# Side-chain swaps in a minibinder against a Bacteroidota peptidase A2 domain-containing protein

Target, a peptidase A2 domain-containing protein from Bacteroidota: MKHKIPLHIIELEAQNFHVFVDMEINGTTCRLLVDTGASKTVFDAERVLRFVSEQKITSHESKSVGLGATNMETKAATIKNITAKKFKRKKMEVAILPLAHVNTTYAVLEIPEIDGVLGSDFLMKYRAVIDFGNAQLVLTKRK

Starting minibinder: ETALRKAPDGKYFIFDGGRELQFETEEDLKEYIRKNYPEELAERLVKAVESMRGMPFSIIFVN

Co-folded model of the target and the binder:
Amino acid sequence: MKHKIPLHIIELEAQNFHVFVDMEINGTTCRLLVDTGASKTVFDAERVLRFVSEQKITSHESKSVGLGATNMETKAATIKNITAKKFKRKKMEVAILPLAHVNTTYAVLEIPEIDGVLGSDFLMKYRAVIDFGNAQLVLTKRK
Amino acid sequence: ETALRKAPDGKYFIFDGGRELQFETEEDLKEYIRKNYPEELAERLVKAVESMRGMPFSIIFVN
């Protein structure tokens, strides 16, 4: 089944276009940058707290013997009840990174702040079509 | 797992163990990686940084 979700396409400078989609997570509006250059879907370290409790954010570092090598892990969380128009997904694990620098850049350009980045993991899973001509994200769920 | 970002203003970032480090150029980030990571991982990180050329915004995770 195909779902068509409105996009906001904004020119930053010199033909540099950024593409945004609004979704809801547990009924709270979430603005995401659609980014084929992001290998994973990422939420901002501070703004993710609008959607999940702090105690549900996972992080850890493993240390090897001798302190010369560590297993490092970025923070992650599970977001729930993701919706846009009739598109629905019960839950999704997302990576967490600070995006304050990105949002400062957007604020200077008078572009609304983002809560996260919708990455190629999501886009590939739903066979996404970024339709610039109709300003819509087309997602396909097969079940 | 290590995350790399090329931000909309053209600056580069590496995220490792909760640290966020900022670099003005691709070469500055690559130099940092070569000095601070084991050779095999550093090679993969450098290749990921180089893959960001020409992209307006990118985030890549490397393990």
């Amino acid at each position: 089944m195909k779902h068509k979700i409105p996009l906001h396409i904004i020119e930053l400078e010199a033909q540099n276009f950024h593409v945004f989609v609004d979704m809801e997570i547990n009924g709270t509006t979430c603005r995401l940058l659609v980014d084929t250059g992001a290998s994973k879907t990422v939420f901002d370290a501070e703004r993710v707290l609008r959607f999940v409790s702090e105690q549900k954010i996972t992080s850890h570092e493993s240390k090897s013997v001798g302190l010369g090598a560590t297993n490092m892990e970025t923070k992650a969380a599970t977001i729930k009840n993701i919706t846009a128009k009739k598109f629905k997904r019960k839950k999704m694990e997302v990576a967490i990174l600070p995006l304050a620098h990105v949002n400062t850049t957007y604020a200077v350009l008078e572009i609304p702040e983002i809560d996260g980045v919708l990455g190629s993991d999501f886009l590939m899973k739903y066979r996404a079509v970024i339709d610039f001509g109709n300003a819509q994200l087309v997602l396909t769920k097969r079940k | 797992e290590t995350a790399l970002r090329k931000a909309p203003d053209g600056k580069y970032f590496i995220f490792d163990g909760g640290r966020e480090l900022q670099f003005e150029t691709e070469e500055d980030l690559k130099e940092y990686i070569r000095k601070n990571y084991p050779e095999e991982l550093a090679e993969r990180l450098v290749k990921a940084v180089e893959s960001m050329r020409g992209m307006p915004f990118s985030i890549i995770f490397v393990n």

All structures and binding effects described here came from computational prediction, not from laboratory measurement.

## I60V/F61P

The predicted effect of I60V/F61P on binding was strongly unfavorable relative to the starting design, which remained the template (the best design so far). In the binder's fourth strand, I60 had only grazed the target, whereas F61 had made a backbone hydrogen bond to target S39 and packed against K40, V42, A95 and L97. The variant could not be placed with confidence. Proline lacks both an aromatic ring and a backbone NH, so F61P is the likelier culprit, though the swaps were not separated.

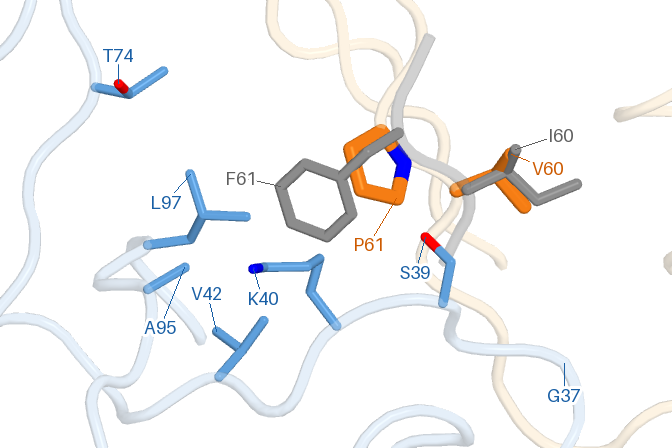
I60V/F61P near target G37, S39, K40, V42, A95 and L97, with old side chains in gray, new ones in orange and target residues in blue. In every panel, a dashed line is a polar contact in that particular model; the text goes by what most predictions agree on, which may be fewer bonds.

## F57N

By the model's reckoning, F57N gave a far weaker binder than the template, and it was dropped. The binder's F57, in a loop, had rested against target L33, D35, V102 and V117. With asparagine there, no reliable binding mode emerged. The starting design may have depended on that ring to settle onto this mostly hydrophobic patch.

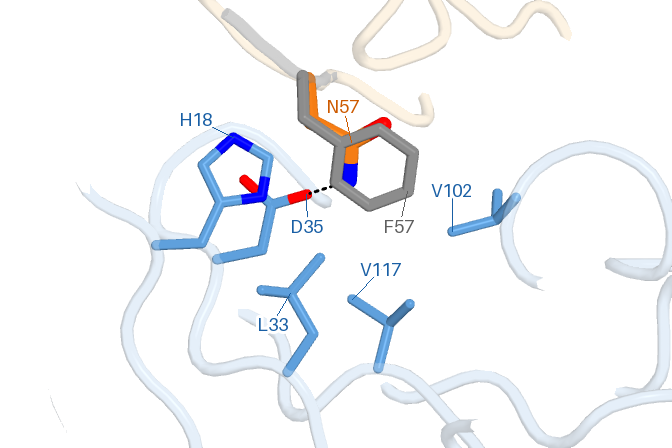
F57N with target H18, L33, D35, V102 and V117.

## E20D/I59A

With E20D/I59A, predicted affinity fell, and the template stayed as it was. E20, in the binder's third strand, had leaned on target P98. I59, in the fourth, had formed backbone hydrogen bonds with target G37 and S39 while its side chain covered A38 and V42. The variant's position on the target was uncertain. Alanine offers less hydrophobic surface and favors strands less than isoleucine, but the shorter acid at position 20 may also have contributed.

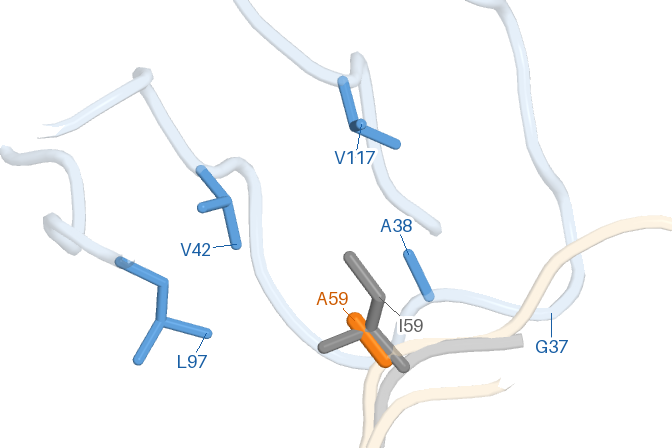
I59A with target G37, A38, V42, L97 and V117.

## R5M

R5M made computed binding stronger and became the new template. In the binder's first strand, R5 had hydrogen-bonded to the backbone of target P98 and packed against V102. Methionine gave up the hydrogen bond and kept the packing. A flexible nonpolar side chain plausibly suits the neighborhood of a valine better than a charged group, which is costly to strip of water.

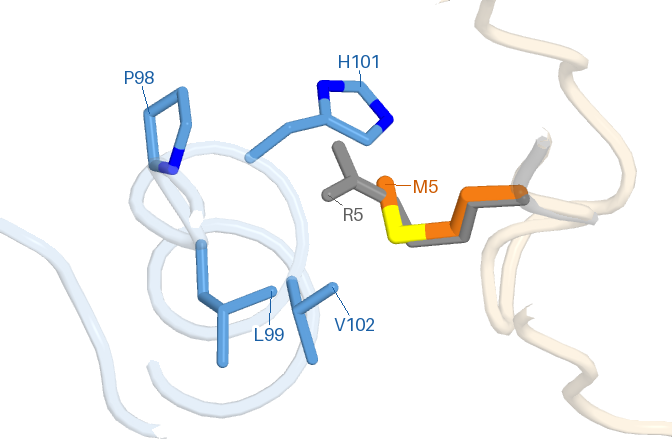
R5M with target P98, L99, H101 and V102.

## Q22R

Carrying Q22R, the binder was predicted to be about as good as the template, so the swap was not kept. Glutamine and arginine at this third-strand position both just brushed target H101, which suggests that the added charge had little to engage.

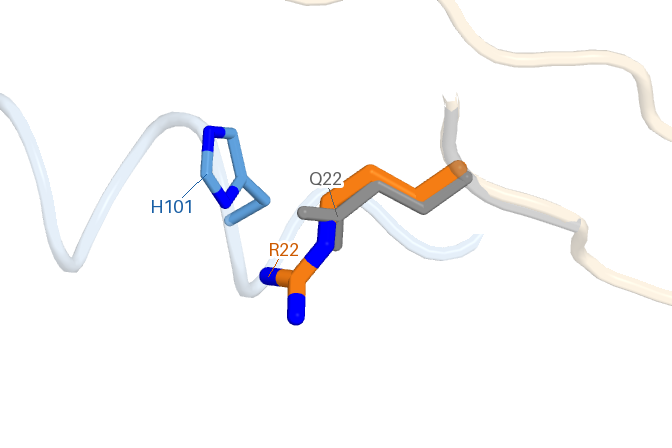
Q22R beside target H101.

## F13Y

One would expect the F13Y variant to bind more weakly than the template, and it was set aside. Either ring, projecting from the binder's second strand, packed against target H101. With tyrosine, however, binder M5 lost touch with target V102, and binder D9 lost both its hydrogen bond and its packing with H101. Making room for the hydroxyl may have displaced these neighbors.

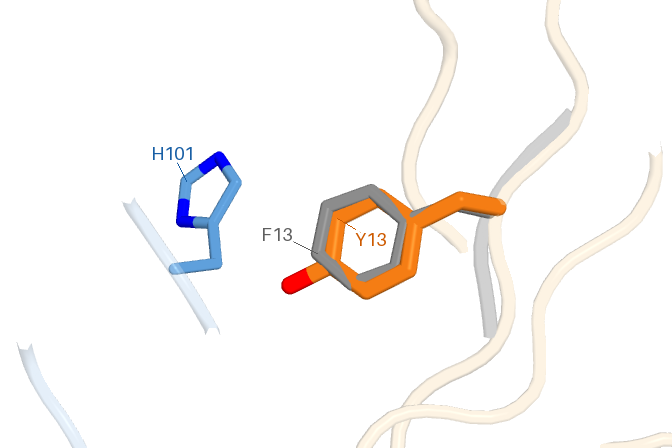
F13Y beside target H101.

## G17D

The modelled effect of G17D on binding was essentially nil, and glycine stayed. This binder loop residue had skimmed target N71, M72 and E73, while aspartate made no lasting contact. Those glancing contacts apparently contributed little.

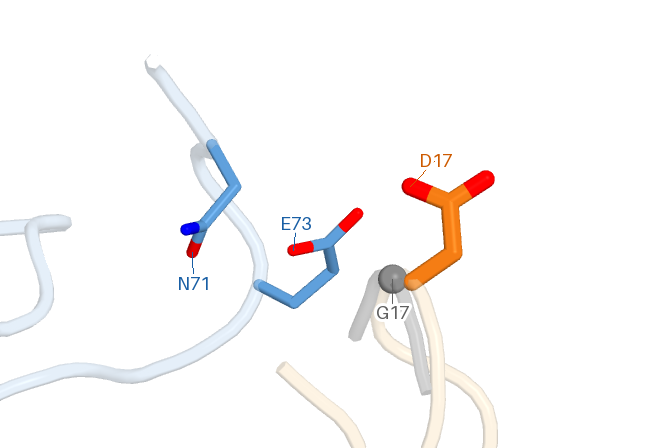
G17D near target N71 and E73.

## P38S/F57L

The model rated P38S/F57L about level with the template, and neither swap was adopted. Binder loop position 38 had no stable target contact with either residue. In the template, F57 lay against target L33, V102 and V117, while leucine touched L33, D35 and V102. Binder I59 picked up V117, and binder E20 lost target P98. A smaller hydrophobic residue therefore seemed adequate here, perhaps because I59 covered what it left open.

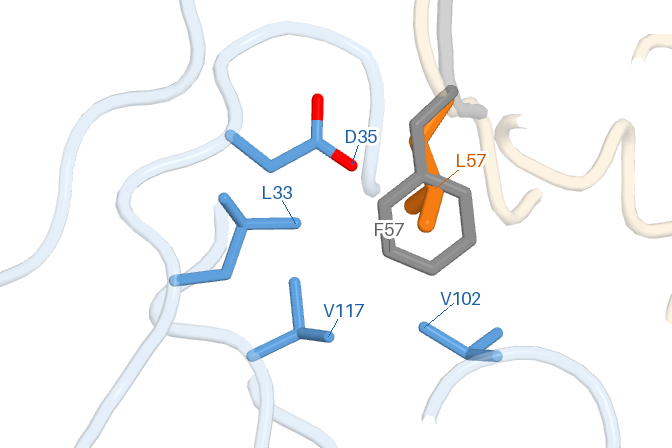
F57L with target L33, D35, V102 and V117.

## E1Q/V62I

With E1Q/V62I, predicted affinity held roughly steady, leaving the template unchanged. The binder's N-terminal E1 had formed a salt bridge with target K40. Glutamine replaced this with a backbone hydrogen bond to target M72 and a hydrogen bond to T74, possibly an even trade. Neither valine nor isoleucine at position 62, in the binder's fourth strand, engaged the target consistently.

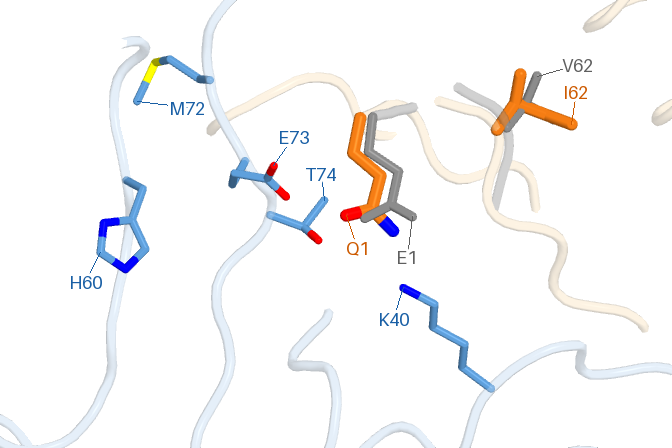
E1Q/V62I with target K40, H60, M72, E73 and T74.

## K11L

K11L made no real difference to computed binding and was not retained. Like lysine, leucine at this second-strand position made only marginal contact with target H101, so its hydrophobic surface probably went unused. Elsewhere, binder E1 gained packing against target T74, and binder E20 lost its contact with P98.

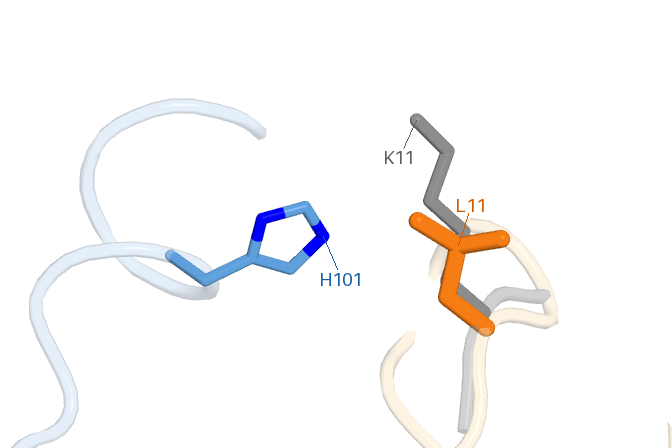
K11L beside target H101.

## T2Y

Carrying T2Y, the binder was predicted to be much the same as the template, which kept its threonine. Neither residue at this first-strand position held a contact with the target, so the large ring seemingly found nothing to pack against.

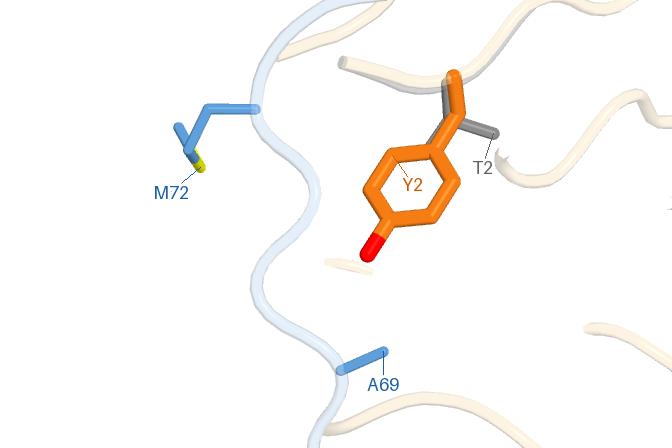
T2Y with target A69 and M72.

## G18V

The G18V variant was expected to bind about as tightly as the template and went no further. In this binder loop, glycine had grazed target E73, and valine grazed T70 instead. One peripheral contact appears simply to have replaced another.

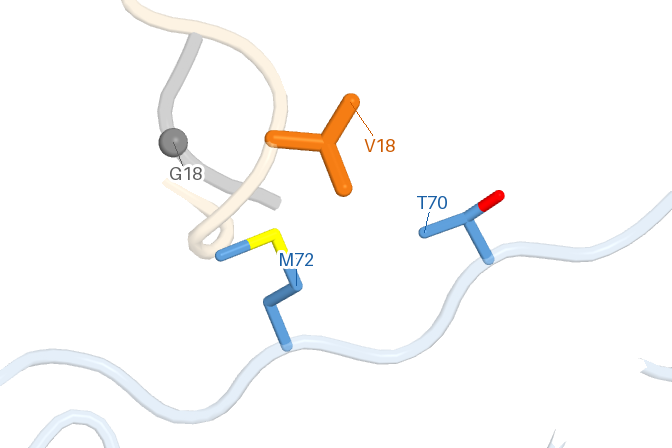
G18V near target T70 and M72.

## D9H

The predicted effect of D9H was unfavorable, so aspartate stayed. D9, in the loop between the binder's first two strands, had both packed against and hydrogen-bonded to target H101. Histidine kept the packing but bonded to target T105 instead, while binder E20 gained a hydrogen bond to H101. These replacements apparently did not match the original pairing, in which a short carboxylate made a natural partner for the histidine ring.

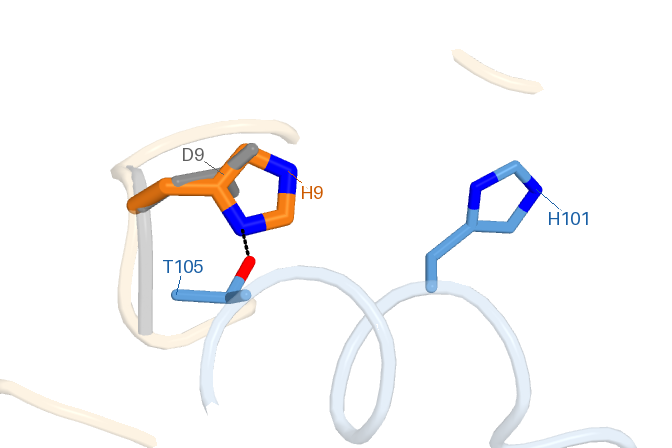
D9H with target H101 and T105.

## A3V/D9M

By the model's reckoning, A3V/D9M was a weaker binder than the template, and it was discarded. At position 3 in the binder's first strand, valine packed against target L97 as alanine had. M9 left target H101 altogether and lay against target E13 and T105. Binder E20 also lost P98, and binder F61 lost L97. Losing the D9 hydrogen bond would fit the D9H result, but the bulkier valine could also have crowded F61 away from L97.

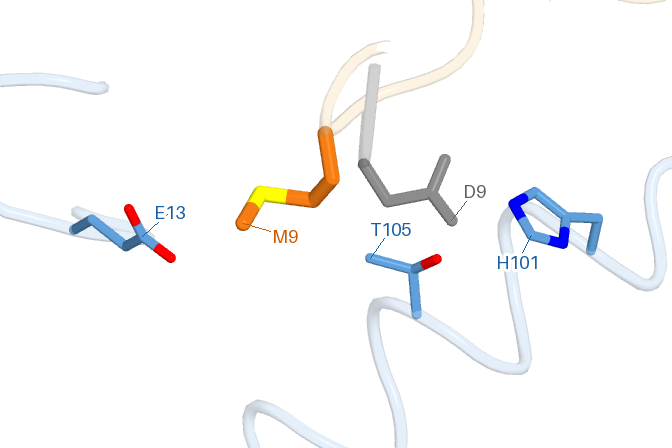
D9M with target E13, H101 and T105.

## F13T/G17K

With F13T/G17K, modelled affinity dropped, and the template stood. Threonine in the binder's second strand did not maintain the contact that F13 had made with target H101. In the loop, K17 only brushed target M72, where glycine had skimmed N71 through E73. Since position 17 had tolerated aspartate, the missing ring is the more plausible cause, though neither swap was tried alone.

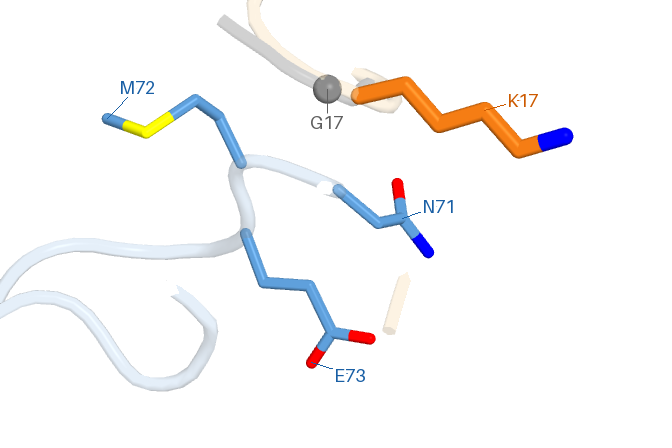
G17K near target N71, M72 and E73.

## K11P

K11P weakened predicted binding and was rejected. Proline packed against target H101, which lysine had hardly reached, and binder D9 gained packing and a hydrogen bond with target T105. These added contacts do not explain the result. Given that leucine was tolerated, proline may have strained the backbone of the binder's second strand.

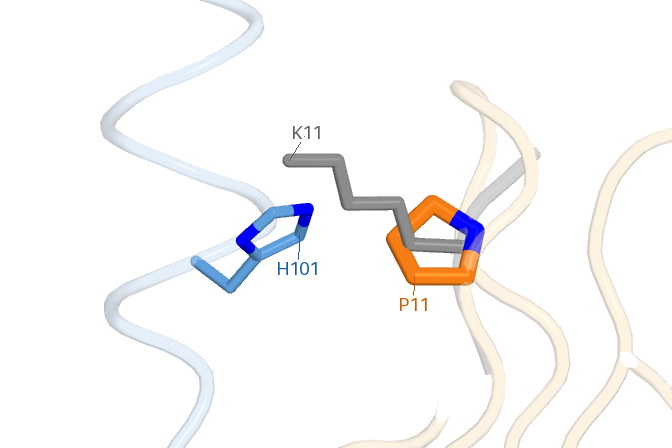
K11P beside target H101.

## S58P/I60L

Carrying S58P/I60L, the binder was predicted to be stronger than the template, and both swaps were carried forward. S58, in the loop leading into the binder's fourth strand, had packed against target G37 and hydrogen-bonded to its backbone, whereas proline only grazed it. L60, like isoleucine, made slight contact with target G37 and S39. Between them, binder I59 shifted its packing from target V42 to V117.

The contacts offer no obvious reason for the gain. Proline may have stiffened the loop in a shape suited to binding, but its contribution cannot be separated from that of I60L.

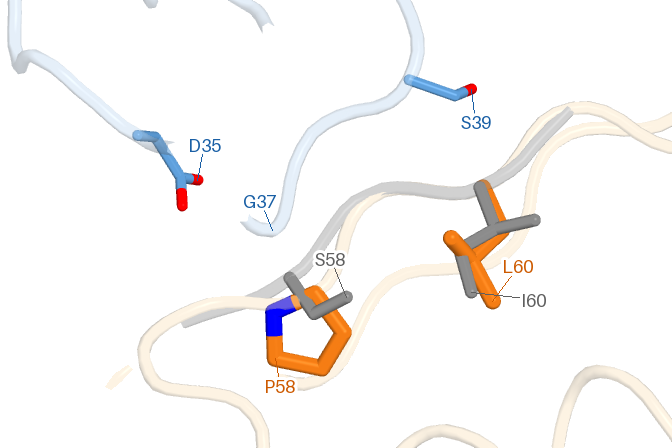
S58P/I60L with target D35, G37 and S39.

## F57N on the R5M/S58P/I60L template

This time one would expect the F57N variant to bind more tightly than the template, and it took over that role. The binder's F57 had touched target L33, D35 and V102, and asparagine retained only L33. Other binder residues gained contacts: P56 packed against target T36, P8 packed against Y106, and E1 made a backbone hydrogen bond to T74. Binder F61 lost its backbone hydrogen bond to target S39.

The same swap had been predicted to be very damaging in the starting design, so its effect depended on R5M, S58P, I60L or some combination of them. Perhaps, with the loop stiffened and I59 already covering target V117, the ring was dispensable and a smaller residue let the binder reseat.

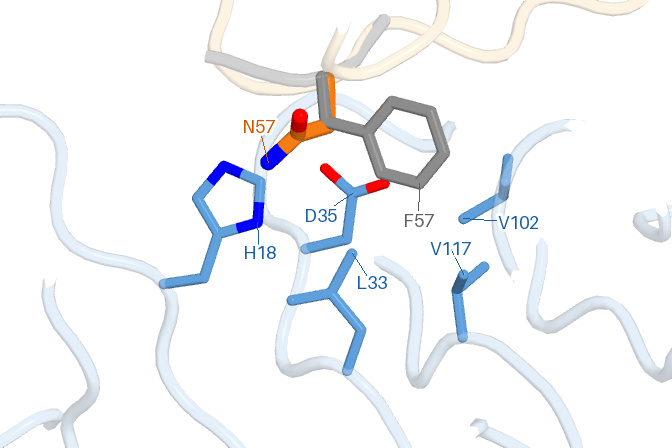
F57N in the R5M/S58P/I60L background, with target H18, L33, D35, V102 and V117.

## The final design

The best design overall carried R5M/F57N/S58P/I60L. It had a confidently modelled interface and was predicted to bind far better than the starting design.

Final sequence: ETALMKAPDGKYFIFDGGRELQFETEEDLKEYIRKNYPEELAERLVKAVESMRGMPNPILFVN

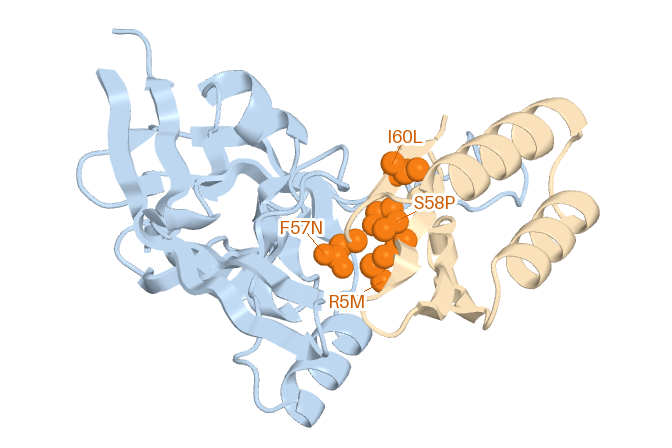
The final complex, with the target in pale blue, the binder in pale orange and the side chains that differ from the start as orange spheres.

## What this target wants from a binder

The predictions favored a binder that runs its backbone along target G37 to S39 and sets hydrophobic side chains beside that pairing. In the final design, binder P56 and I59 supplied the backbone hydrogen bonds, I59 covered target A38 and V117, and F61 lay against K40, V42, T74, A95 and L97. Binder A3 and F15 also met L97. Large nonpolar residues look safest at 59 and 61, although the evidence against alanine and proline there came from paired swaps.

Around target H101 and V102, the predictions favored aspartate at binder position 9, phenylalanine at 13 and methionine over arginine at 5, with P8 packed against target H18, V102 and Y106. They argued against tyrosine at 13, proline at 11 and histidine at 9, and less directly against threonine at 13 and methionine at 9. Binder positions 2, 17, 18 and 22 looked peripheral, and the salt bridge from E1 to target K40 appeared replaceable.

Binder positions 57 to 60 are best judged as a unit. The predictions favored asparagine at 57 in the presence of M5, P58 and L60, but strongly disfavored it in the starting sequence, so that swap should not be transferred on its own.